Mutating a nanobody against a yeast glutathione transferase

The target was a glutathione transferase from the yeast Komagataella phaffii. The site combined a helical surface with neighboring loops, and the binder was a 116-residue nanobody. All structures and binding changes described here were computed, not measured.

Target sequence: MSTPKIVTSSPKIIVHWLNQSRANYIIWFLEELGLTYEVKVYERDKNMRAPEELKKIHPLGKSPVLEVDGEILAESGYMMSYLLKNYDKDYRLTPSSIALQNKVDYYLHYSEGSFHPPEVMLVVLNVTRKKLPFGIKFLGGKILDAIADNYALPEVVTHLNYLENNLEGQEYFCGDKLSAADIILSFPLRNSLKLLRNPERERKNYPNVLAWLDRISKREGYKKAQEMDKEHPAKF

Starting nanobody: EVQLVESGGGLVQAGGSLGLSCSASGLTVDELAMGWYRQAPGKQREFVARIRGSGSTKYADTVKGRFTISRDNAKNTVYLQMNSLKPEDTAVYYCSSYLPPFPDYWGQGTLVTVSS

The predicted pose of the binder on its target:
């Protein structure tokens, strides 16, 4: 019979980070909670895949993966919920309002389940288009463009409009104080603006998102996460 | 469960004053925008005043200078002080919370009647 794991108030945290992955939000999250952590960076193999040593930590080779007192945690929403439940005793990121706690939980699921998938699809379509062999590039490109134009991009725009409207009249996604919702949404929102057909012109349709991005960028934990992201740049 | 309970409504003569209270449970009033709306008979519900978590306020033009929204965080209560009342201020007054994308929460309302 195994002994239940005891969660401590001062855990040993290791962030297992695959380079070229967007793990800066978990660094930002740990900084906002005031938790001590170390970062272990893994280099991608020549096929741009996770190395075997990372797959020994988690068989899917995904990033980031947290090690908390030896326990391996994966999935962004779960990792953040776990840390809030066990290590946000001072309510740094947990609102006291039950309704706002439910709204944070909504966004933890929404970001991974609803917003990220069409964004990833659009990225895949764009990368595939660039890699088409010359002999099929014209017809294949038209097929990929049709999928992007008629499905993936409209879905991304729908979510951008939804999030833009949700920020109306409040400073953060869950009211007037920072929460985990802002942190988990930060990467997909920044990335989605870059995926627009004419990013410099079209991003102006989202003034609330732009104001929110400016607001969060001034936080010290965000700045530190961005510094660590720059220290481990993409390699191919 | 979120509940917003208004109190302090009643009958008052024109030129008089009345203070409304909104007691909140399930919400902490300094974490989000809280507001007052009103609905006169036969009219649509209209904005009166709002207070944000930061403490900043906004008022409808029709009440500026006469009404003051405030809150007491220790009592988890939002207030609307109404001065220089006019018969046109007669309405049911509602306390609300702003929670997009979720539906807003509303109290049951408190009737204010201003007689000439």
């Amino acid at each position: 019979m195994s002994t239940p794991k005891i969660v401590t108030s001062s855990p040993k945290i290791i962030v297992h980070w695959l380079n070229q992955s967007r793990a800066n939000y978990i660094i930002w999250f740990l900084e906002e909670l005031g938790l001590t952590y170390e970062v272990k960076v893994y280099e991608r193999d020549k096929n741009m895949r996770a190395p075997e040593e990372l797959k020994k930590i988690h068989p899917l080779g995904k990033s980031p993966v947290l090690e908390v007192d030896g326990e391996i945690l994966a999935e962004s929403g779960y990792m953040m919920s776990y840390l809030l439940k066990n290590y946000d005793k001072d309510y740094r990121l947990t609102p006291s309002s039950i309704a706002l706690q439910n709204k944070v939980d909504y966004y933890l699921h929404y970001s991974e389940g609803s917003f990220h998938p069409p964004e990833v699809m659009l990225v895949v379509l764009n990368v595939t288009r660039k890699k088409l062999p010359f002999g099929i590039k014209f017809l294949g490109g038209k097929i990929l463009d049709a999928i992007a134009d008629n499905y993936a991009l409209p879905e991304v725009v729908t979510h951008l409009n939804y999030l833009e409207n949700n920020l109306e009249g409040q400073e953060y996604f869950c009211g007037d104080k920072l929460s985990a919702a802002d942190i988990i949404l930060s990467f997909p929102l920044r990335n989605s603006l870059k995926l627009l057909r004419n990013p410099e012109r079209e991003r102006k349709n989202y003034p609330n998102v732009l104001a929110w991005l400016d607001r969060i960028s001034k936080r010290e934990g965000y700045k530190k996460a961005q510094e660590m992201d720059k220290e481990h740049p993409a390699k191919f | 469960e979120v509940q917003l309970v208004e109190s302090g409504g009643g009958l008052v003569q024109a030129g008089g004053s009345l203070g409304l209270s909104c007691s909140a449970s399930g919400l902490t009033v300094d974490e989000l925008a809280m507001g007052w709306y009103r609905q006169a008979p036969g009219k649509q519900r209209e904005f009166v005043a709002r207070i944000r978590g930061s403490g900043s306020t906004k008022y409808a033009d029709t009440v500026k200078g006469r009404f003051t929204i405030s809150r007491d965080n220790a009592k988890n209560t939002v207030y609307l002080q109404m001065n220089s009342l006019k018969p046109e201020d007669t309405a049911v007054y509602y306390c609300s919370s702003y929670l997009p994308p979720f539906p807003d929460y509303w109290g049951q309302g408190t009737l204010v009647t201003v007689s000439s």

Numbering runs sequentially along each chain, without an antibody scheme. In the starting model, the nanobody's CDR1 lay against target P95 through L100, CDR2 reached target Q170 and D176, and CDR3 covered the helices around target K103, Y106 and N166. Each variant was made from the best design so far, called the template, and compared with it.

1. With G53N in CDR2, predicted binding fell sharply. The glycine's backbone had hydrogen-bonded to target D176, whereas the variant could not be placed reliably on the target. Asparagine may have crowded this spot or disfavored a backbone shape open to glycine.

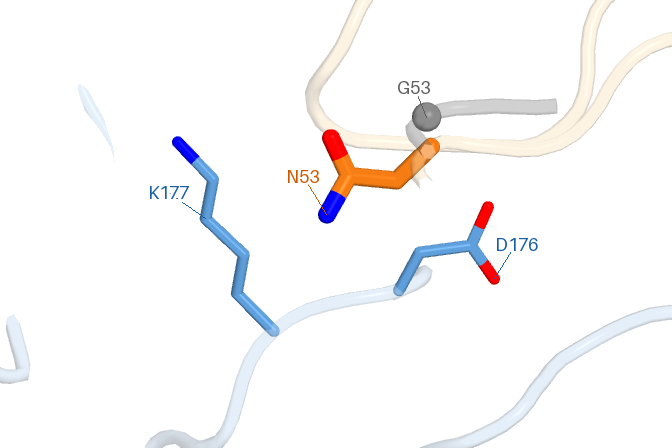
G53N beside target D176 and K177, with the old side chain gray, the new one orange and target residues blue. Dashes in these pictures mark polar contacts in a single prediction; some don't hold up in repeat predictions, and the text doesn't count them.

2. The CDR3 pair Y98S/P100D seemed to hurt modelled binding. Binder Y98 had hydrogen-bonded to the backbone of target E168 and rested on G169, while binder P100 lay against target N166 and Q170, its backbone bonded to K103. No dependable complex emerged for the variant. A negative charge near target E168 may have been unfavorable, but the two mutations' effects could not be separated.

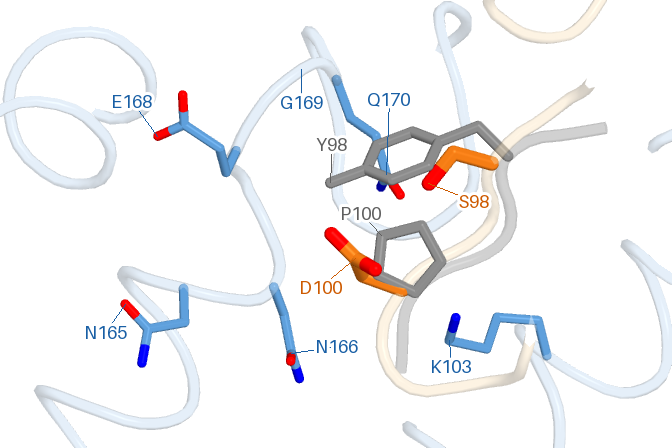
Y98S/P100D with target K103, N165, N166, E168, G169 and Q170.

3. The T28S/E31S variant looked like a large step backward in the prediction. Both original CDR1 residues had hydrogen-bonded to target S96 and S97, and binder E31 also nestled against target P95 and L100. The variant's placement was uncertain. Serine was probably too short to reproduce the glutamate's network, although losing the threonine could also have contributed.

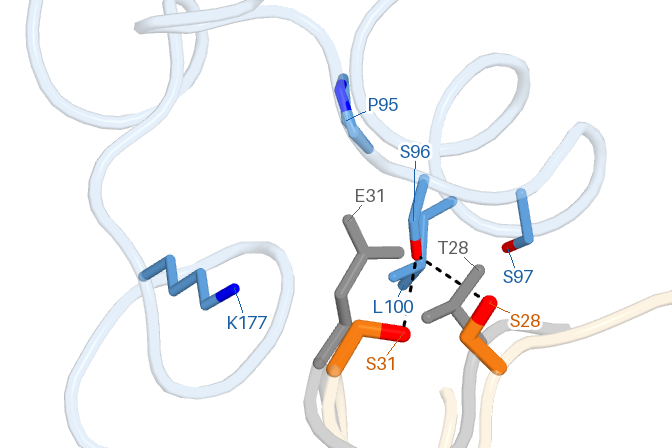
T28S/E31S with target P95, S96, S97, L100 and K177.

4. Next came P100Q, and predicted affinity was maintained. Glutamine kept the proline's contact with target N166, but its backbone bonded to target Q170 instead of K103. Its CDR3 neighbors lost packing against target N102, Y106 and Y107. Proline thus appeared replaceable here, though the template stayed unchanged.

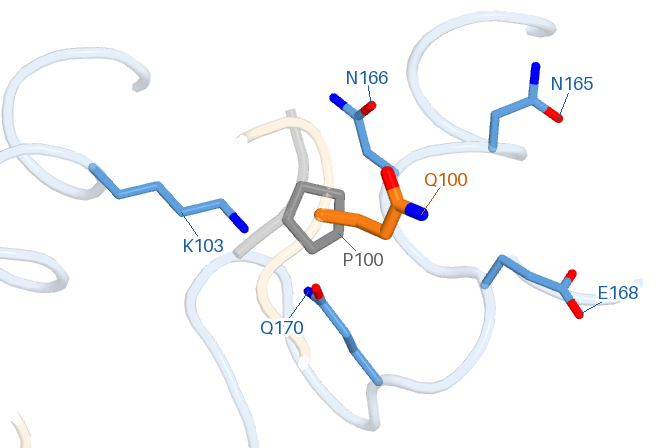
P100Q with target K103, N165, N166, E168 and Q170.

5. After P101V, modelled binding dropped steeply. This CDR3 proline had sat against target Y106, Y107, Y162 and N166, and the valine variant found no convincing binding arrangement. Proline rings fit well against aromatic faces, and branched valine may have suited either that surface or the loop's shape poorly.

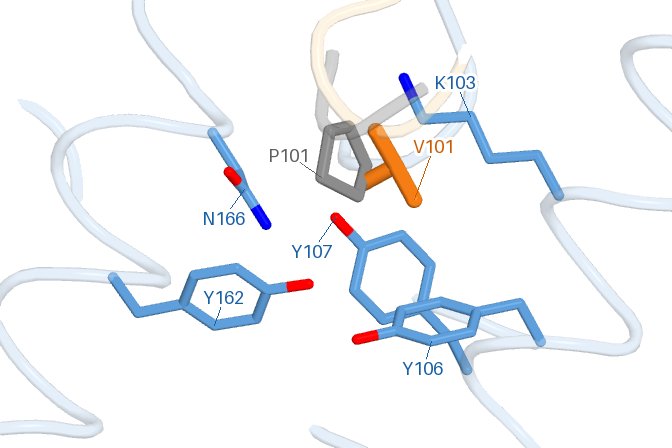
P101V with target K103, Y106, Y107, Y162 and N166.

6. At the same position, P101H seemed not to matter for predicted binding. Histidine gave up the tyrosine cluster and only grazed target K103. Elsewhere, CDR1 lost hydrogen bonds to target S97, while binder T28, A33 and R52 gained contacts with target S96, D176 and E171, respectively. These shifts may have offset the lost packing, but the mutation was not kept.

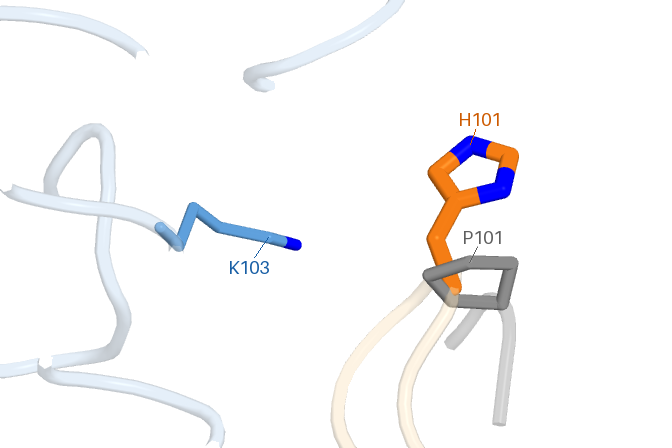
P101H near target K103, with the old binder laid onto the new pose.

7. In CDR1, L27Y looked like a major setback for computed binding. The leucine had only brushed target S97 and A99, yet the tyrosine variant had no reliable placement. Such light contacts did not explain the loss; the larger ring may have disturbed the loop itself.

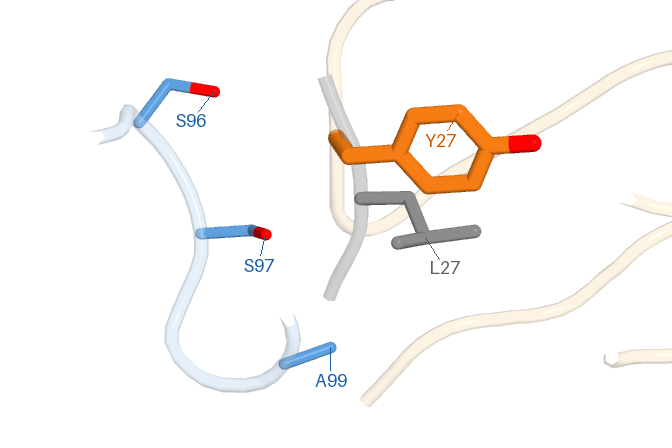
L27Y with target S96, S97 and A99.

8. F102I followed in CDR3, and expected affinity worsened. Phenylalanine had lain against target N102, K103 and Y106, whereas isoleucine made no lasting contact. Binder P100 also lost its bond to target K103, and binder P101 its packing against target Y106 and Y107. The aromatic ring probably helped seat this whole stretch.

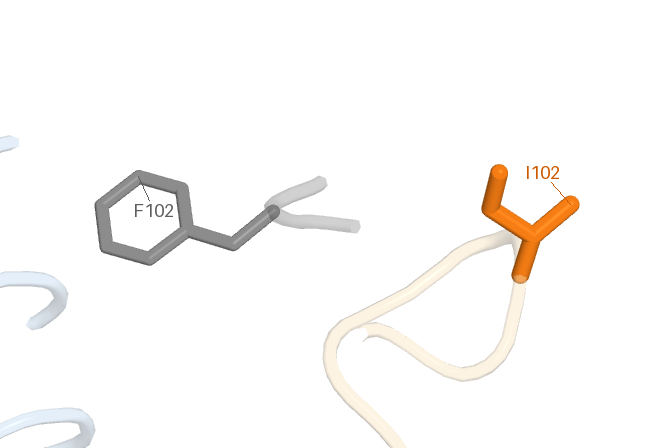
F102I with the old binder laid onto the new pose and no target residue close enough to draw.

9. With Y98L/P100K, predicted binding moved upward. Leucine gave up the tyrosine's contacts with target E168 and G169, scarcely reaching Q170. Lysine retained the contacts with target K103 and N166 and added a backbone hydrogen bond to Q170. Binder A33, R52 and L99 gained contacts with target D176, E171 and K103, respectively, although CDR3 lost some packing against target N102 and Y106. Positive charge may have suited the nearby acidic loop, but neither mutation was tested alone. This variant became the template.

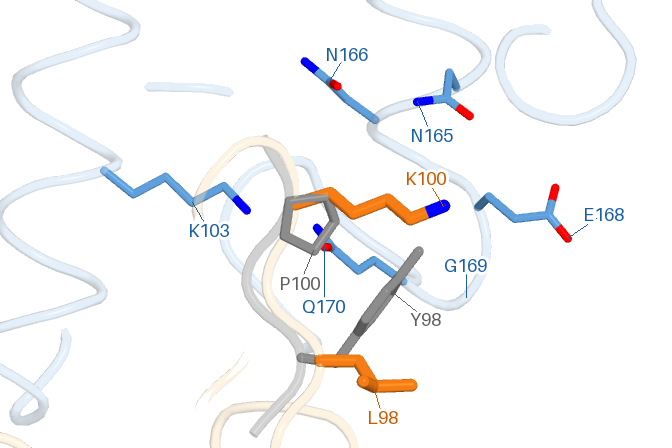
Y98L/P100K with target K103, N165, N166, E168, G169 and Q170.

10. E31W/L99I appeared to weaken binding in the model. Tryptophan lay against target T94, P95, L100 and K177 and bonded to the C174 backbone, but the glutamate's hydrogen bonds to target S96 and S97 disappeared. So did binder T28's backbone bond to target S97. Isoleucine kept the leucine's contacts with target L100 and K103, making the lost polar network the likelier, though unproven, cause.

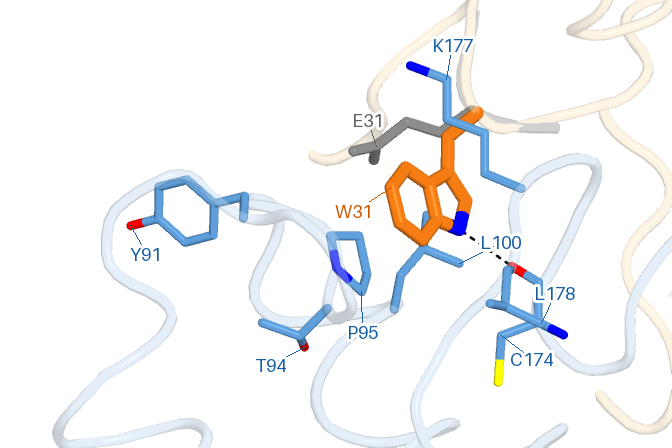
E31W with target Y91, T94, P95, L100, C174, K177 and L178.

11. G53S looked like a wash in the prediction. Serine preserved the backbone bond to target D176 and added packing there, while binder D30, A33 and R52 lost contacts with target K177, D176 and E171, respectively. A small side chain seemed tolerable where asparagine, on the earlier template, had not been. Glycine was retained.

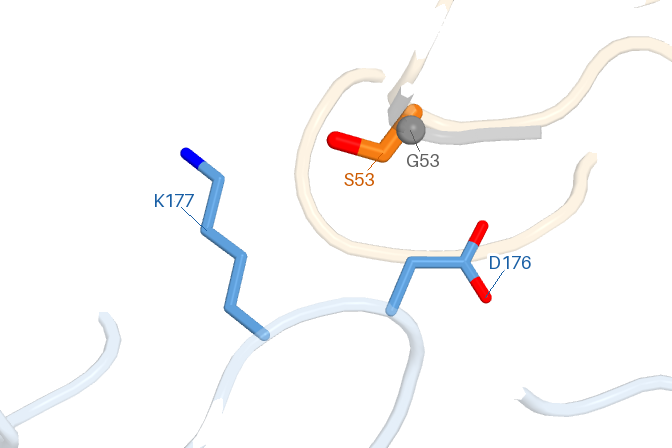
G53S with target D176 and K177.

12. Next was L99H, and predicted affinity improved. Leucine had touched target L100 and K103; histidine lay against target A99 and K103, and binder P101 regained target Y106. The flat, polar ring may have fitted better beside the target lysine and helped CDR3 settle. The mutation joined the template.

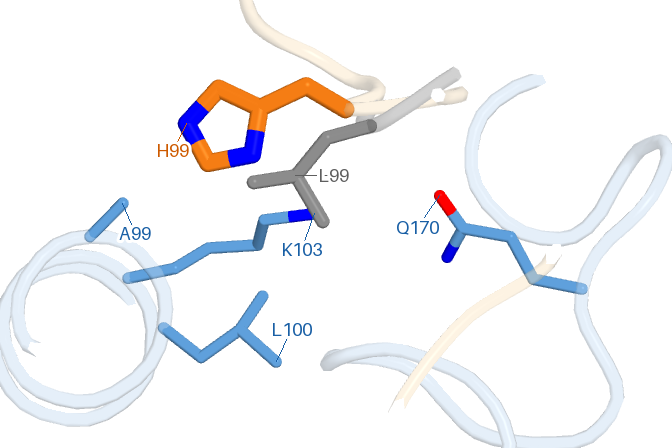
L99H with target A99, L100, K103 and Q170.

13. After G26Y in CDR1, modelled binding moved neither up nor down. Both residues only skimmed target S97, I98 and A99, so the added ring apparently found nothing to grip. The template was unchanged.

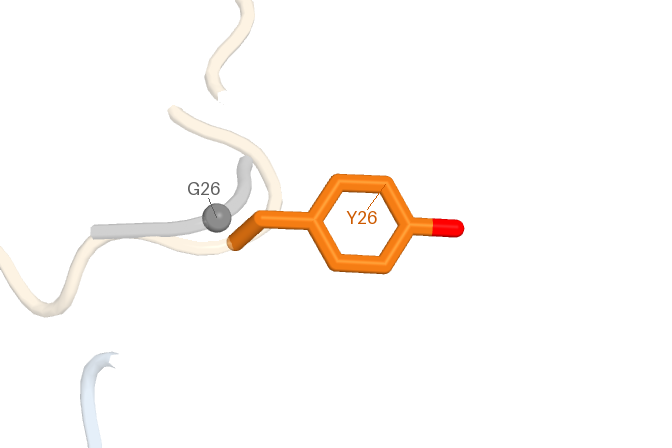
G26Y, with no target residue close enough to draw.

14. Y105P, at the end of CDR3, seemed to help predicted binding. Tyrosine had lightly touched target A99, and proline made no stable contact. However, binder G26 gained a backbone-to-backbone hydrogen bond with target A99, and binder L27 settled against target A99 and L100, while binder E31 lost its packing against the latter. Removing the bulky ring may have let CDR1 approach the helix. This mutation was carried forward.

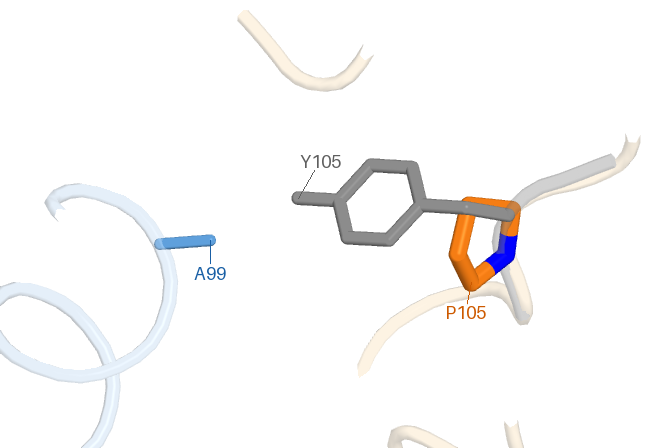
Y105P with target A99.

15. The L98S variant looked about level with the template in the model. Leucine had only skirted target E168 through Q170, whereas serine bonded to the E168 backbone and rested on G169. Binder K100 gained a backbone bond to target Q170, but binder R52 lost its bond to target G169, and binder L27 its packing against target A99. The changes apparently balanced out, and leucine stayed.

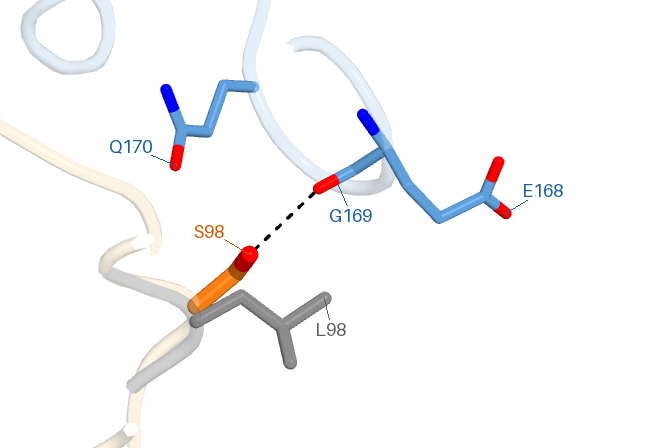
L98S with target E168, G169 and Q170.

The best design was variant 14, carrying Y98L/L99H/P100K/Y105P, and its predicted binding was far better than that of the starting nanobody.

Final sequence: EVQLVESGGGLVQAGGSLGLSCSASGLTVDELAMGWYRQAPGKQREFVARIRGSGSTKYADTVKGRFTISRDNAKNTVYLQMNSLKPEDTAVYYCSSLHKPFPDPWGQGTLVTVSS

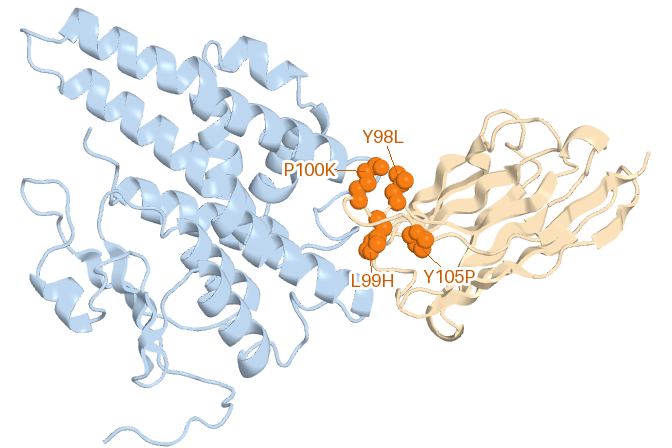
The final complex, with the target pale blue, the binder pale orange and side chains that differ from the start as orange spheres.

Against this target, the predictions favored polar contacts on the loops and ring-shaped side chains on the helices. Binder T28 and E31 supplied hydrogen bonds to target S96 and S97. Salt bridges joined binder D30 to target K177, and binder R52 to target E171 and D176. Binder position 53 did best with a small residue, glycine or serine.

In CDR3, the model favored histidine at 99 beside target K103, with P101 and aromatic F102 against the tyrosine-rich surface, although histidine was tolerated at 101. Lysine at binder position 100 was favored together with leucine at 98, where serine served about equally well. Proline at binder position 105 appeared to help indirectly. The predictions argued against L27Y, G53N, P101V and F102I, and against the pairs that replaced binder E31 or put aspartate at binder position 100.